# A minibinder at the surface of a PIN-like protein

A phenylalanine on a short helix sits in the middle of this site on the target, a DUF5615 family PIN-like protein from Cytophagales. Facing it is a minibinder of 83 residues.

Target sequence: MKLYLDENLSPRFRTCFDSNRFEVFTFQFMGWQGKKNGELLLLLQQEKFRGLITADQLMYSDEQLRRSGLHFFLVRSASDALPDRLSLMNRLNSFLLEHDEKLRQATASKSIVTDGIVSPDLPAGAHLVWIR

Starting binder sequence: MKIDMTNMTEEQARERRRNLAKIIRNFEQSDDPELRAISDKAAIAELKEKWKAAKAAGEPLDKSEFYRLYDAFHKGYEAYLAQ

This is the structural model for those sequences.
């Protein structure tokens, strides 16, 4: 599955994902420095990406994501510490492996991976918010 | 990053070759000299010349040589990220 690691996440995080199942691309690979919002969604569609991993939800409405044909993975952490961010990436990898077949068959989805400190209404874990 | 070969069609194989070619060009044209230098590493440079020769002959690069190039390039990038 072809996934894009958004520029707001360290390119180092690409190594956290199972390379047998997932092809994780960075902004350096694509030459997409500063690409964001609707422009990024169009580029992802043109290059036949299946998913976007990002730390920033504010750029995309659920309606935009449902129309995008993409799997959206929001990573939310209350900590800037590298070990905590790596732990969240490893949790996302486990979530991807668990849902691999379901995600491959679906058109679009939204998931949130969090340590629970950022939002009291969303417990720590990986959450499938919706799948289409 | 490894390529999963068990489910790859001819079209998927062509797309992965196009993607790697785009990535290599993007790194060669980067403003970052360390990214540009990845393509100049001896193992990568050798396989790039073989790929150029295969294209000139109207043939795809040998499958095992493509995977060696793919792997060597991604390992060079991972080393760059780890510094």
């Amino acid at each position: 599955m072809k996934l894009y690691l958004d520029e707001n996440l360290s390119p180092r995080f690409r190594t956290c994902f199972d390379s047998n199942r997932f092809e994780v691309f960075t902004f350096q690979f694509m030459g997409w420095q500063g690409k964001k919002n609707g422009e990024l969604l169009l580029l992802l569609q043109q290059e036949k990406f299946r998913g976007l991993i990002t730390a920033d939800q504010l750029m995309y409405s659920d309606e935009q994501l449902r129309r995008s044909g993409l799997h959206f993975f929001l990573v939310r952490s209350a900590s800037d510490a590298l070990p905590d961010r790596l732990s969240l990436m490893n949790r996302l990898n486990s979530f991807l492996l668990e849902h691999d077949e379901k995600l491959r068959q679906a058109t679009a989805s939204k998931s949130i991976v969090t340590d629970g400190i950022v939002s009291p209404d969303l417990p720590a874990g990986a959450h499938l918010v919706w799948i289409r | 990053m490894k390529i999963d070969m068990t489910n790859m069609t001819e079209e998927q194989a062509r797309e992965r070759r196009r993607n790697l070619a785009k990535i290599i060009r993007n790194f060669e044209q980067s403003d970052d000299p360390e990214l540009r230098a990845i393509s100049d590493k001896a193992a990568i440079a050798e396989l790039k010349e073989k790929w150029k020769a295969a294209k000139a002959a109207g043939e795809p690069l040998d499958k095992s040589e493509f995977y060696r190039l793919y792997d060597a390039f991604h390992k060079g990038y991972e080393a760059y990220l780890a510094q």

All structures here are computational predictions, and all outcomes are calculated from their interfaces rather than measured.

That phenylalanine, target Phe29, initially meets Ile23 and Phe27 of binder helix 1 and His74 and Tyr77 of binder helix 4. Around it the target offers nonpolar Phe25 and Met30, polar Thr26 and Gln28, and charged Lys2, Arg14, Glu23 and Glu47. Each design makes one or more swaps in the reference, the best binder so far, and is compared with it.

## 1. D4T + Y77I

With D4T + Y77I, predicted affinity is far lower than for the starting binder. Binder Asp4, in a loop, has no lasting contact, but Tyr77 lies against target Arg14, Thr26, Gln28 and Phe29 and hydrogen bonds to Thr26 and Gln28. The variant cannot be placed reliably on the target. Isoleucine lacks both ring and hydroxyl, making Y77I the likelier cause, though the swaps are not separated.

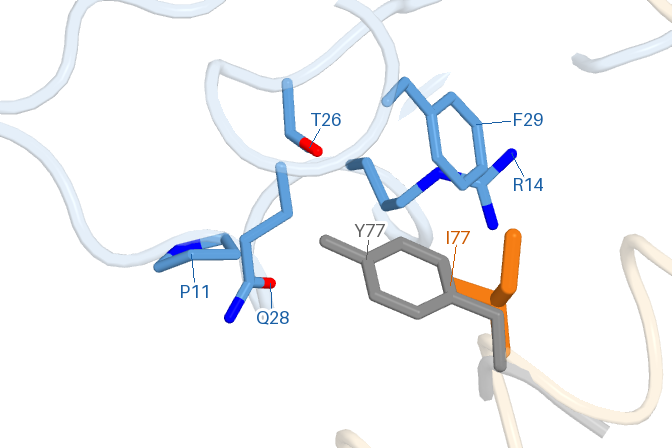
Y77I laid onto the reference pose, with the old side chain gray, the new one orange, and target Arg14, Thr26, Gln28 and Phe29 blue. Each close-up shows one of several predicted models, with close polar atoms joined by dashes; the text follows the consensus of the predictions, so the two can differ.

## 2. N26Y + Y80I + L81M

Predicted affinity falls steeply with N26Y + Y80I + L81M. In the reference, binder Asn26 hydrogen bonds to the backbone of target Phe29 and Met30. On helix 4, binder Tyr80 bonds to target Gln28, and binder Leu81 rests on target Pro11 and Arg12. The variant has no dependable binding geometry, and disruption on either helix could be responsible.

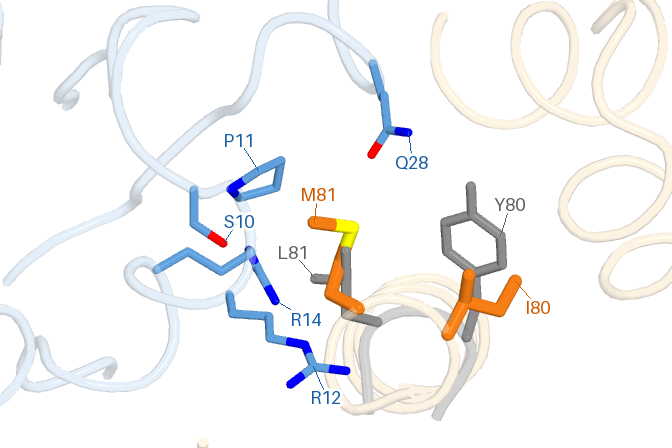
L81M and Y80I overlaid on the reference pose near target Pro11, Arg12 and Gln28.

## 3. H74L + Y77F + E78A

H74L + Y77F + E78A gives much lower predicted affinity. These helix 4 swaps remove the imidazole beside target Phe29, the hydroxyl available to target Thr26 and Gln28, and the carboxylate paired with target Arg14. No convincing complex emerges, which suggests that this face needs some of its polar groups, without showing which.

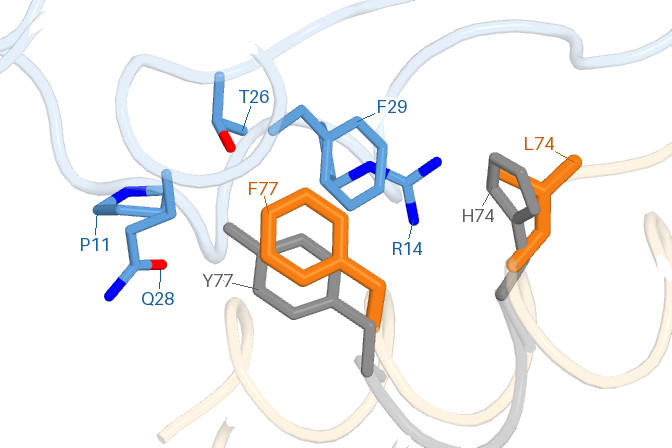
Y77F and H74L superimposed on the reference pose beside target Arg14, Thr26, Gln28 and Phe29.

## 4. M1Y + E78D

Predicted affinity is higher with M1Y + E78D. Binder Met1 touches only target Glu23, whereas Tyr1 also reaches target Arg14 and Ser19 and hydrogen bonds to the backbone of Val24. The shorter binder Asp78 keeps the salt bridge to target Arg14, and binder His74 gains contact with target Phe25. The wider reach at the terminus may help, but either swap could contribute. Both enter the new reference.

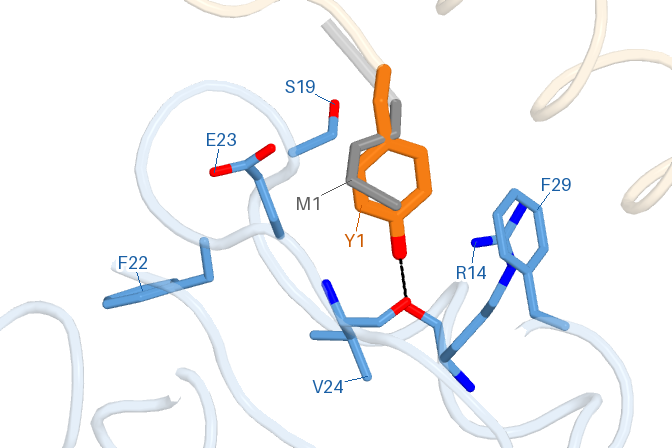
M1Y beside target Arg14, Ser19, Glu23 and Val24.

## 5. F73S

The single swap F73S sharply lowers predicted affinity. Binder Phe73, on helix 4, only grazes target Phe29, yet with serine the model finds no reliable placement. So light a contact hardly explains the loss. The ring may instead support the binder's own helices, holding neighbouring side chains in position.

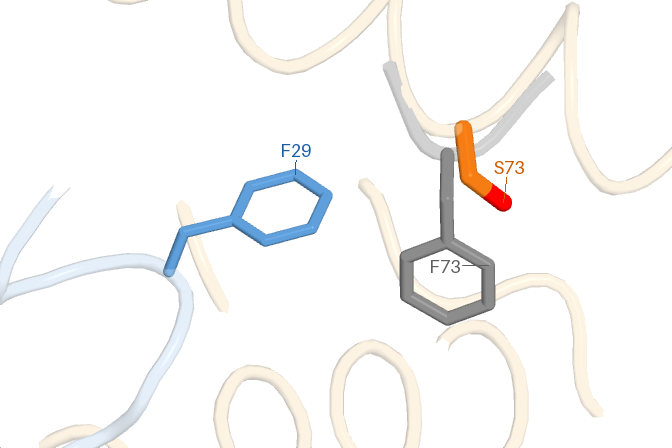
F73S next to target Phe29.

## 6. I3P + N19K

For I3P + N19K, predicted affinity is lower. Binder Ile3 brushes target Glu23, and binder Asn19, on helix 1, brushes target Lys2; neither replacement holds a contact. Binder Tyr1 loses target Arg14, Ser19 and the Val24 hydrogen bond, although packing is gained at target Gln28, Phe29 and Gly31. Proline may redirect the terminal loop, and a lysine is a poor partner for another lysine.

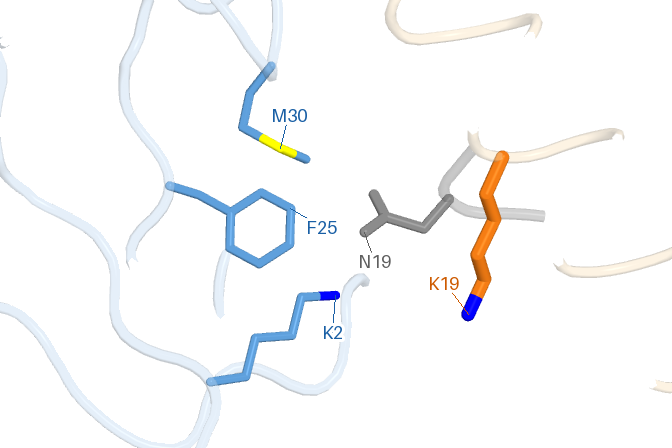
N19K facing target Lys2, Phe25 and Met30.

## 7. I3M

I3M leaves predicted affinity about the same. Methionine gives up the faint touch of binder Ile3 on target Glu23, while binder Tyr1 loses target Arg14 and its bond to Val24. Those terminal contacts therefore seem to count for little, a caution against crediting them for the gain in design 4, which remains the reference.

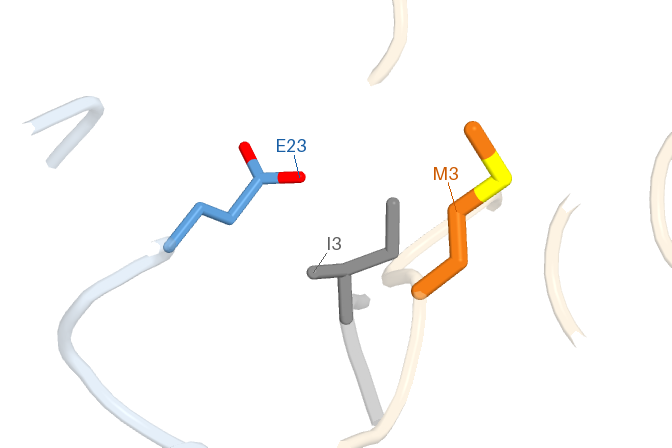
I3M near target Glu23.

## 8. N26L + H74L

Predicted affinity is far lower after N26L + H74L. In this reference, binder Asn26 hydrogen bonds to the backbone of target Gln28 and Phe29, while binder His74 bonds to target Arg14 and leans on Phe25 and Phe29. A leucine side chain can pack but cannot hydrogen bond, which may be why the modelled arrangement becomes uncertain.

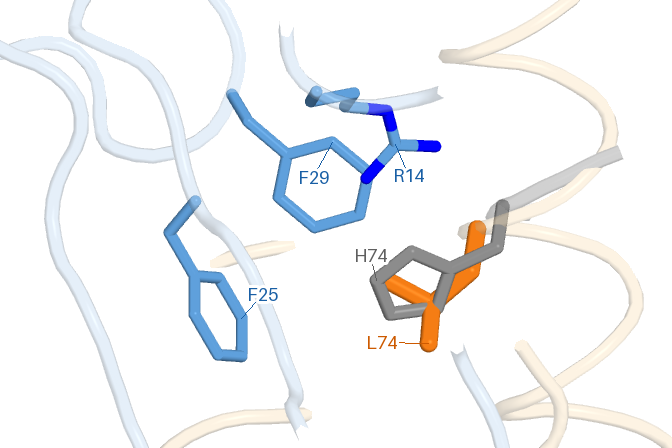
H74L laid onto the reference pose among target Arg14, Phe25 and Phe29.

## 9. K22H + F27Y + Y77D

A large drop in predicted affinity follows K22H + F27Y + Y77D. Binder Lys22 forms a salt bridge with target Glu47 that a mostly neutral histidine would struggle to keep. Binder Phe27 acquires a hydroxyl near target Phe29, and aspartate replaces the broad Tyr77 ring with a small charged group. Any of these could hurt, and the complex is too uncertain to distinguish them.

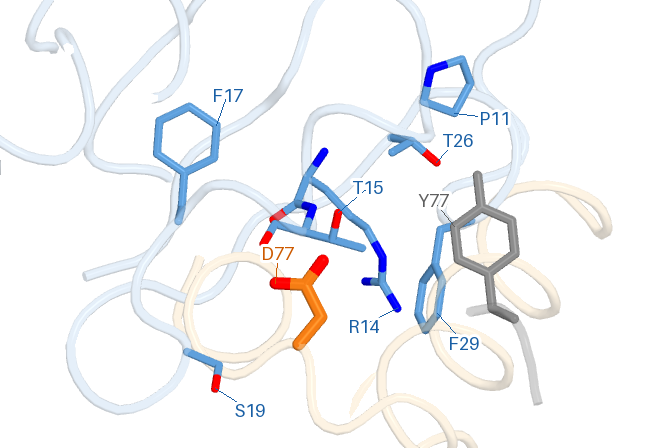
Y77D overlaid on the reference pose near target Arg14, Thr26 and Phe29.

## 10. N19M

With N19M, predicted affinity is far higher. Where binder Asn19 scarcely reaches target Lys2, methionine lies against target Lys2, Phe25, Met30 and Phe49. Binder Ile23 also gains target Met30, and binder Arg16 approaches target Lys2 despite their like charges.

Because the swap stands alone, the gain belongs to it. A long, flexible, nonpolar side chain apparently covers a hydrophobic patch that the short amide misses. The lysine of design 6 has similar length but makes no stable contact there, so reach alone seems insufficient. This design becomes the reference.

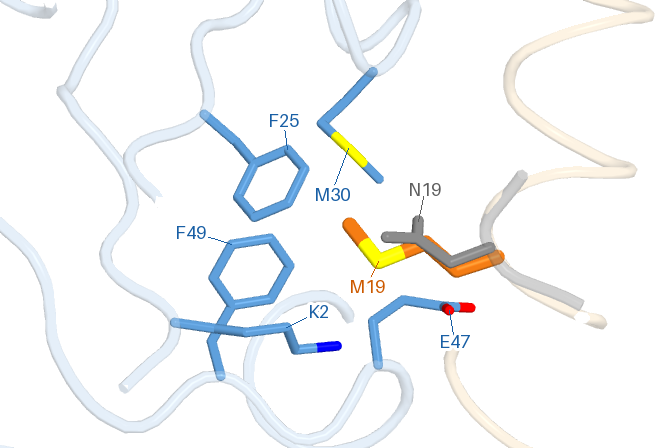
N19M with target Lys2, Phe25, Met30 and Phe49.

## 11. E15Q + M19A + L81E

E15Q + M19A + L81E takes predicted affinity much lower. Glutamine removes the charge that pairs binder Glu15 with target Lys2, and alanine is too short to cover the patch under binder Met19. Glutamate puts a charge where binder Leu81 rests on target Pro11, Arg12 and Arg14. No trustworthy pose results. Design 10 makes the lost methionine a strong suspect, though perhaps not the only one.

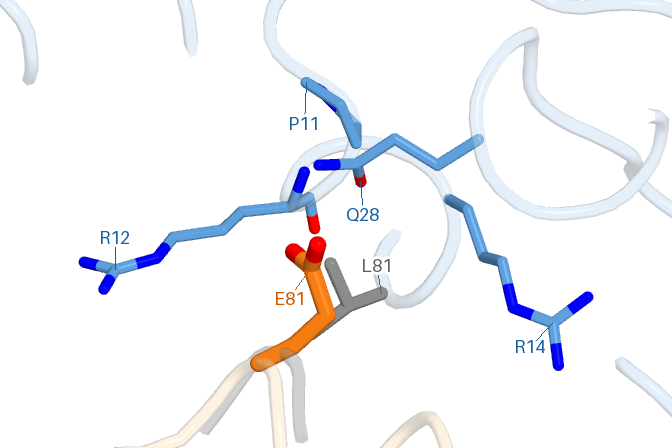
L81E superimposed on the reference pose beside target Pro11, Arg12 and Arg14.

## 12. E15N + F27N + Y77W

Predicted affinity is far lower for E15N + F27N + Y77W. The asparagines remove the binder's charge opposite target Lys2 and a ring beside target Phe29. Tryptophan keeps binder position 77 aromatic, but is bulkier and places its polar group differently. The model cannot settle on a complex, leaving the share of each swap unknown.

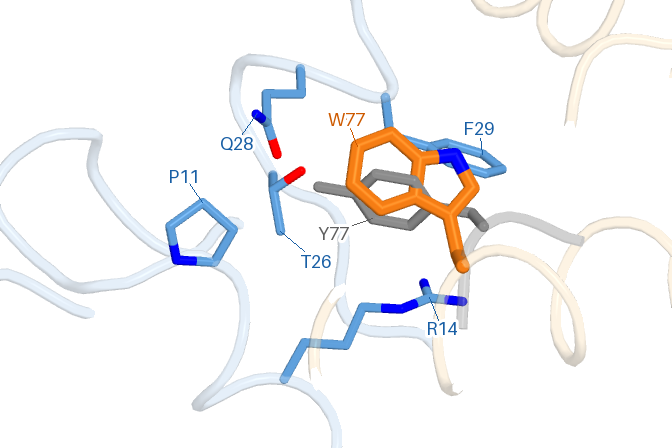
Y77W laid onto the reference pose with target Arg14, Thr26, Gln28 and Phe29.

## 13. Y1M + I23G + Y80M

Y1M + I23G + Y80M raises predicted affinity. Binder Met1 retains target Ser19 and Glu23 but not Arg14 or Val24. Binder Gly23 merely skims target Phe29, where isoleucine covered Phe29 and Met30, and binder Met80 gives up the hydrogen bond to target Gln28.

These losses do not explain an improvement, but adjustments elsewhere might. Binder Arg18 gains a salt bridge with target Glu47, and binder Lys2 gains a backbone hydrogen bond with target Ser19. Binder Glu15 and Arg16 move clear of like charges, although Arg18 now nears target Lys2. All three swaps carry forward into the new reference.

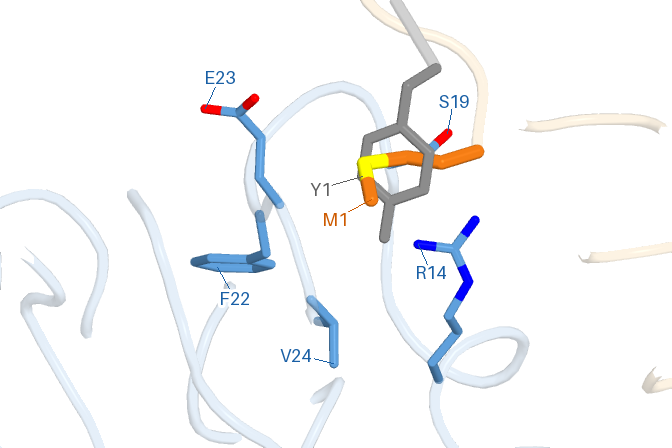
Y1M beside target Arg14, Ser19, Glu23 and Val24.

## 14. K2E + D32E

With the loop swaps K2E + D32E, predicted affinity is much lower. Binder Glu2 loses the backbone bond to target Ser19. Binder Glu32 hydrogen bonds to target Gln33, whereas aspartate only brushed target Gln28. The whole binder shifts, and its Asn26 trades the backbone of target Phe29 and Met30 for that of Gln28. The new bonds seem a poor exchange for the original alignment.

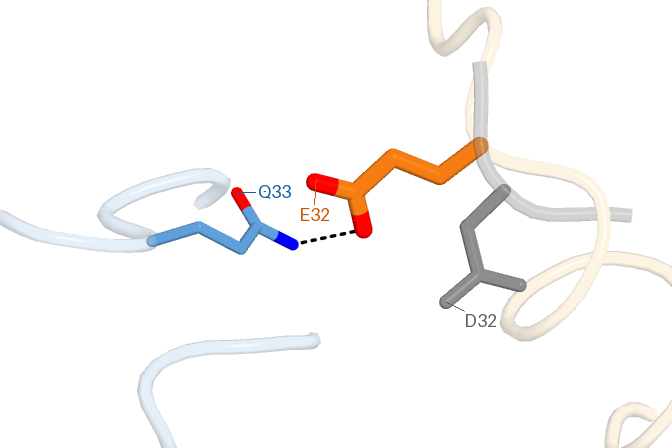
D32E near target Gln33, with the old binder laid onto the new pose.

## 15. G23Y + M80Y

Predicted affinity drops sharply with G23Y + M80Y. Unlike glycine, binder Tyr23 hydrogen bonds to target Lys2 and covers Phe25, Phe29 and Met30, while binder Tyr80 recovers its bond to target Gln28. However, binder Glu15 loses its salt bridge to target Lys2, and binder Lys2 loses target Ser19. Since earlier references tolerate Tyr80, crowding at position 23 is the more plausible cause. Added contact need not mean a better fit.

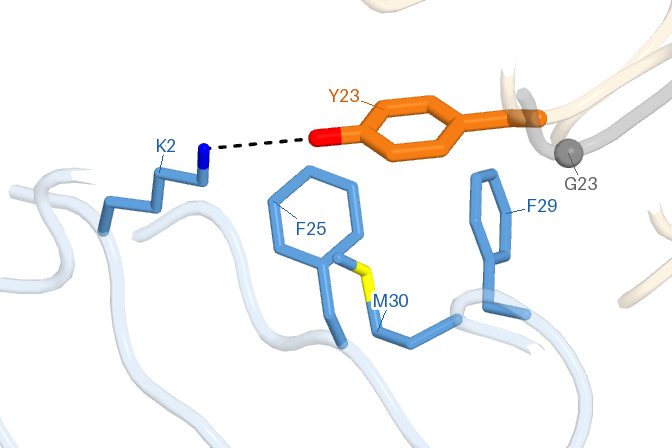
G23Y among target Lys2, Phe25, Phe29 and Met30.

## 16. R16Q

Predicted affinity is essentially unchanged by R16Q. On binder helix 1, a salt bridge to target Glu23 becomes a hydrogen bond, so a neutral polar partner appears sufficient. The binder's terminus also releases target Ser19, and its Met19 releases target Lys2, at no evident net cost. The reference keeps Arg16.

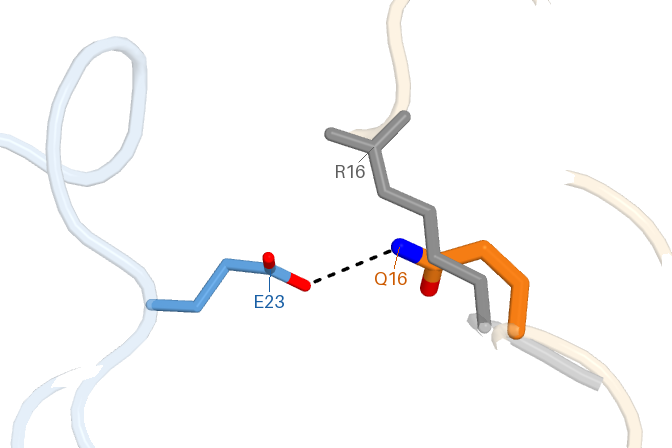
R16Q opposite target Glu23.

## 17. I3T

I3T yields lower predicted affinity. Isoleucine and threonine at this binder loop position both barely reach target Ser19, so the contacts offer no explanation. Given that methionine is tolerated in design 7, a sizeable nonpolar side chain may help organise the loop.

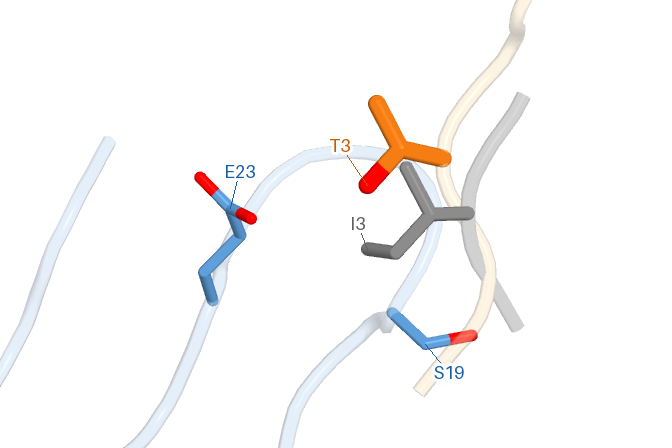
I3T near target Ser19 and Glu23.

## 18. E15K + F73R

After E15K + F73R, predicted affinity is far lower. The first swap turns the binder's salt bridge with target Lys2 into a potential repulsion. The second puts a charge in place of binder Phe73, which in this reference rests on target Phe29. No reliable complex is found, echoing design 5, although the charge reversal may contribute.

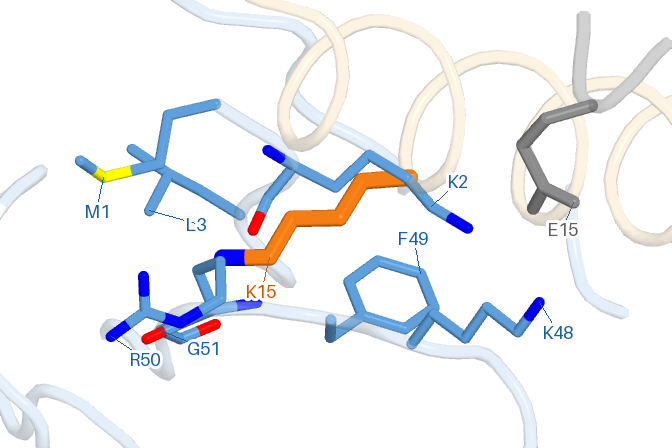
E15K overlaid on the reference pose near target Lys2, Lys48 and Arg50.

## 19. N26L

N26L alone makes predicted affinity much lower. Binder Asn26 hydrogen bonds to the backbone of target Phe29 and Met30, at the end of their helix. Leucine is similar in shape but has no amide, and the binder's placement becomes uncertain. Recognition of this backbone probably helps fix the pose, consistent with designs 2 and 8.

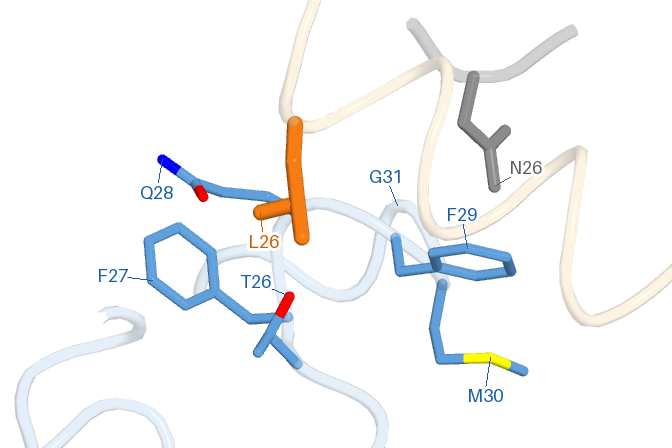
N26L laid onto the reference pose beside target Gln28, Phe29, Met30 and Gly31.

## The resulting binder

Design 13 is the best overall, with far higher predicted affinity than the start and a confidently modelled interface. Its net swaps are N19M + I23G + E78D + Y80M, position 1 having returned to methionine.

Final binder sequence: MKIDMTNMTEEQARERRRMLAKGIRNFEQSDDPELRAISDKAAIAELKEKWKAAKAAGEPLDKSEFYRLYDAFHKGYDAMLAQ

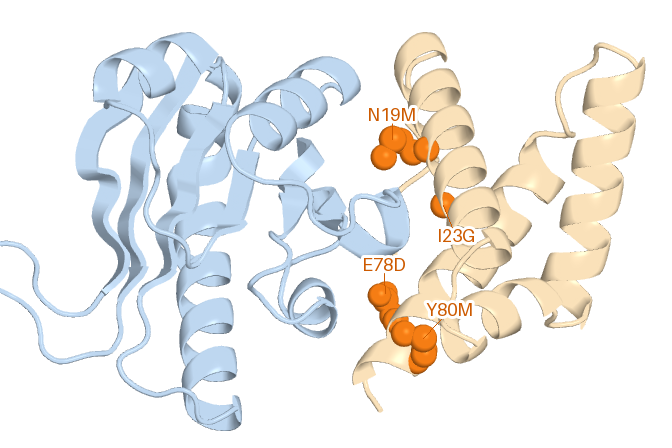
The whole final complex, with the target pale blue, the binder pale orange, and side chains that differ from the start as orange spheres.

## What this target wants

The predictions favor nonpolar cover around target Phe25, Phe29 and Met30, held in place by specific polar contacts. Single swaps give the firmest guidance: a long hydrophobic side chain such as methionine at binder position 19, an asparagine at 26 to meet the target backbone, and a phenylalanine at 73, possibly as structural support.

Combined swaps suggest, less directly, keeping binder Tyr77, whose ring and hydroxyl suit the surface formed by target Arg14, Thr26, Gln28 and Phe29. The same holds for binder Phe27 and His74 around target Phe29, and binder Leu81 over target Pro11 and Arg12. At the rim, the favored binder sets acids at 15 and 78 against target Lys2 and Arg14, and bases at 18 and 22 against target Glu47.

Binder position 16 accepts a neutral amide, and the hydrogen bond from position 80 appears dispensable. The predictions argue against replacing central hydrogen-bonding groups with hydrocarbon and against threonine at binder position 3. More tentatively, they disfavor a bulky ring at 23 and lysine at 15 or 19, opposite target Lys2.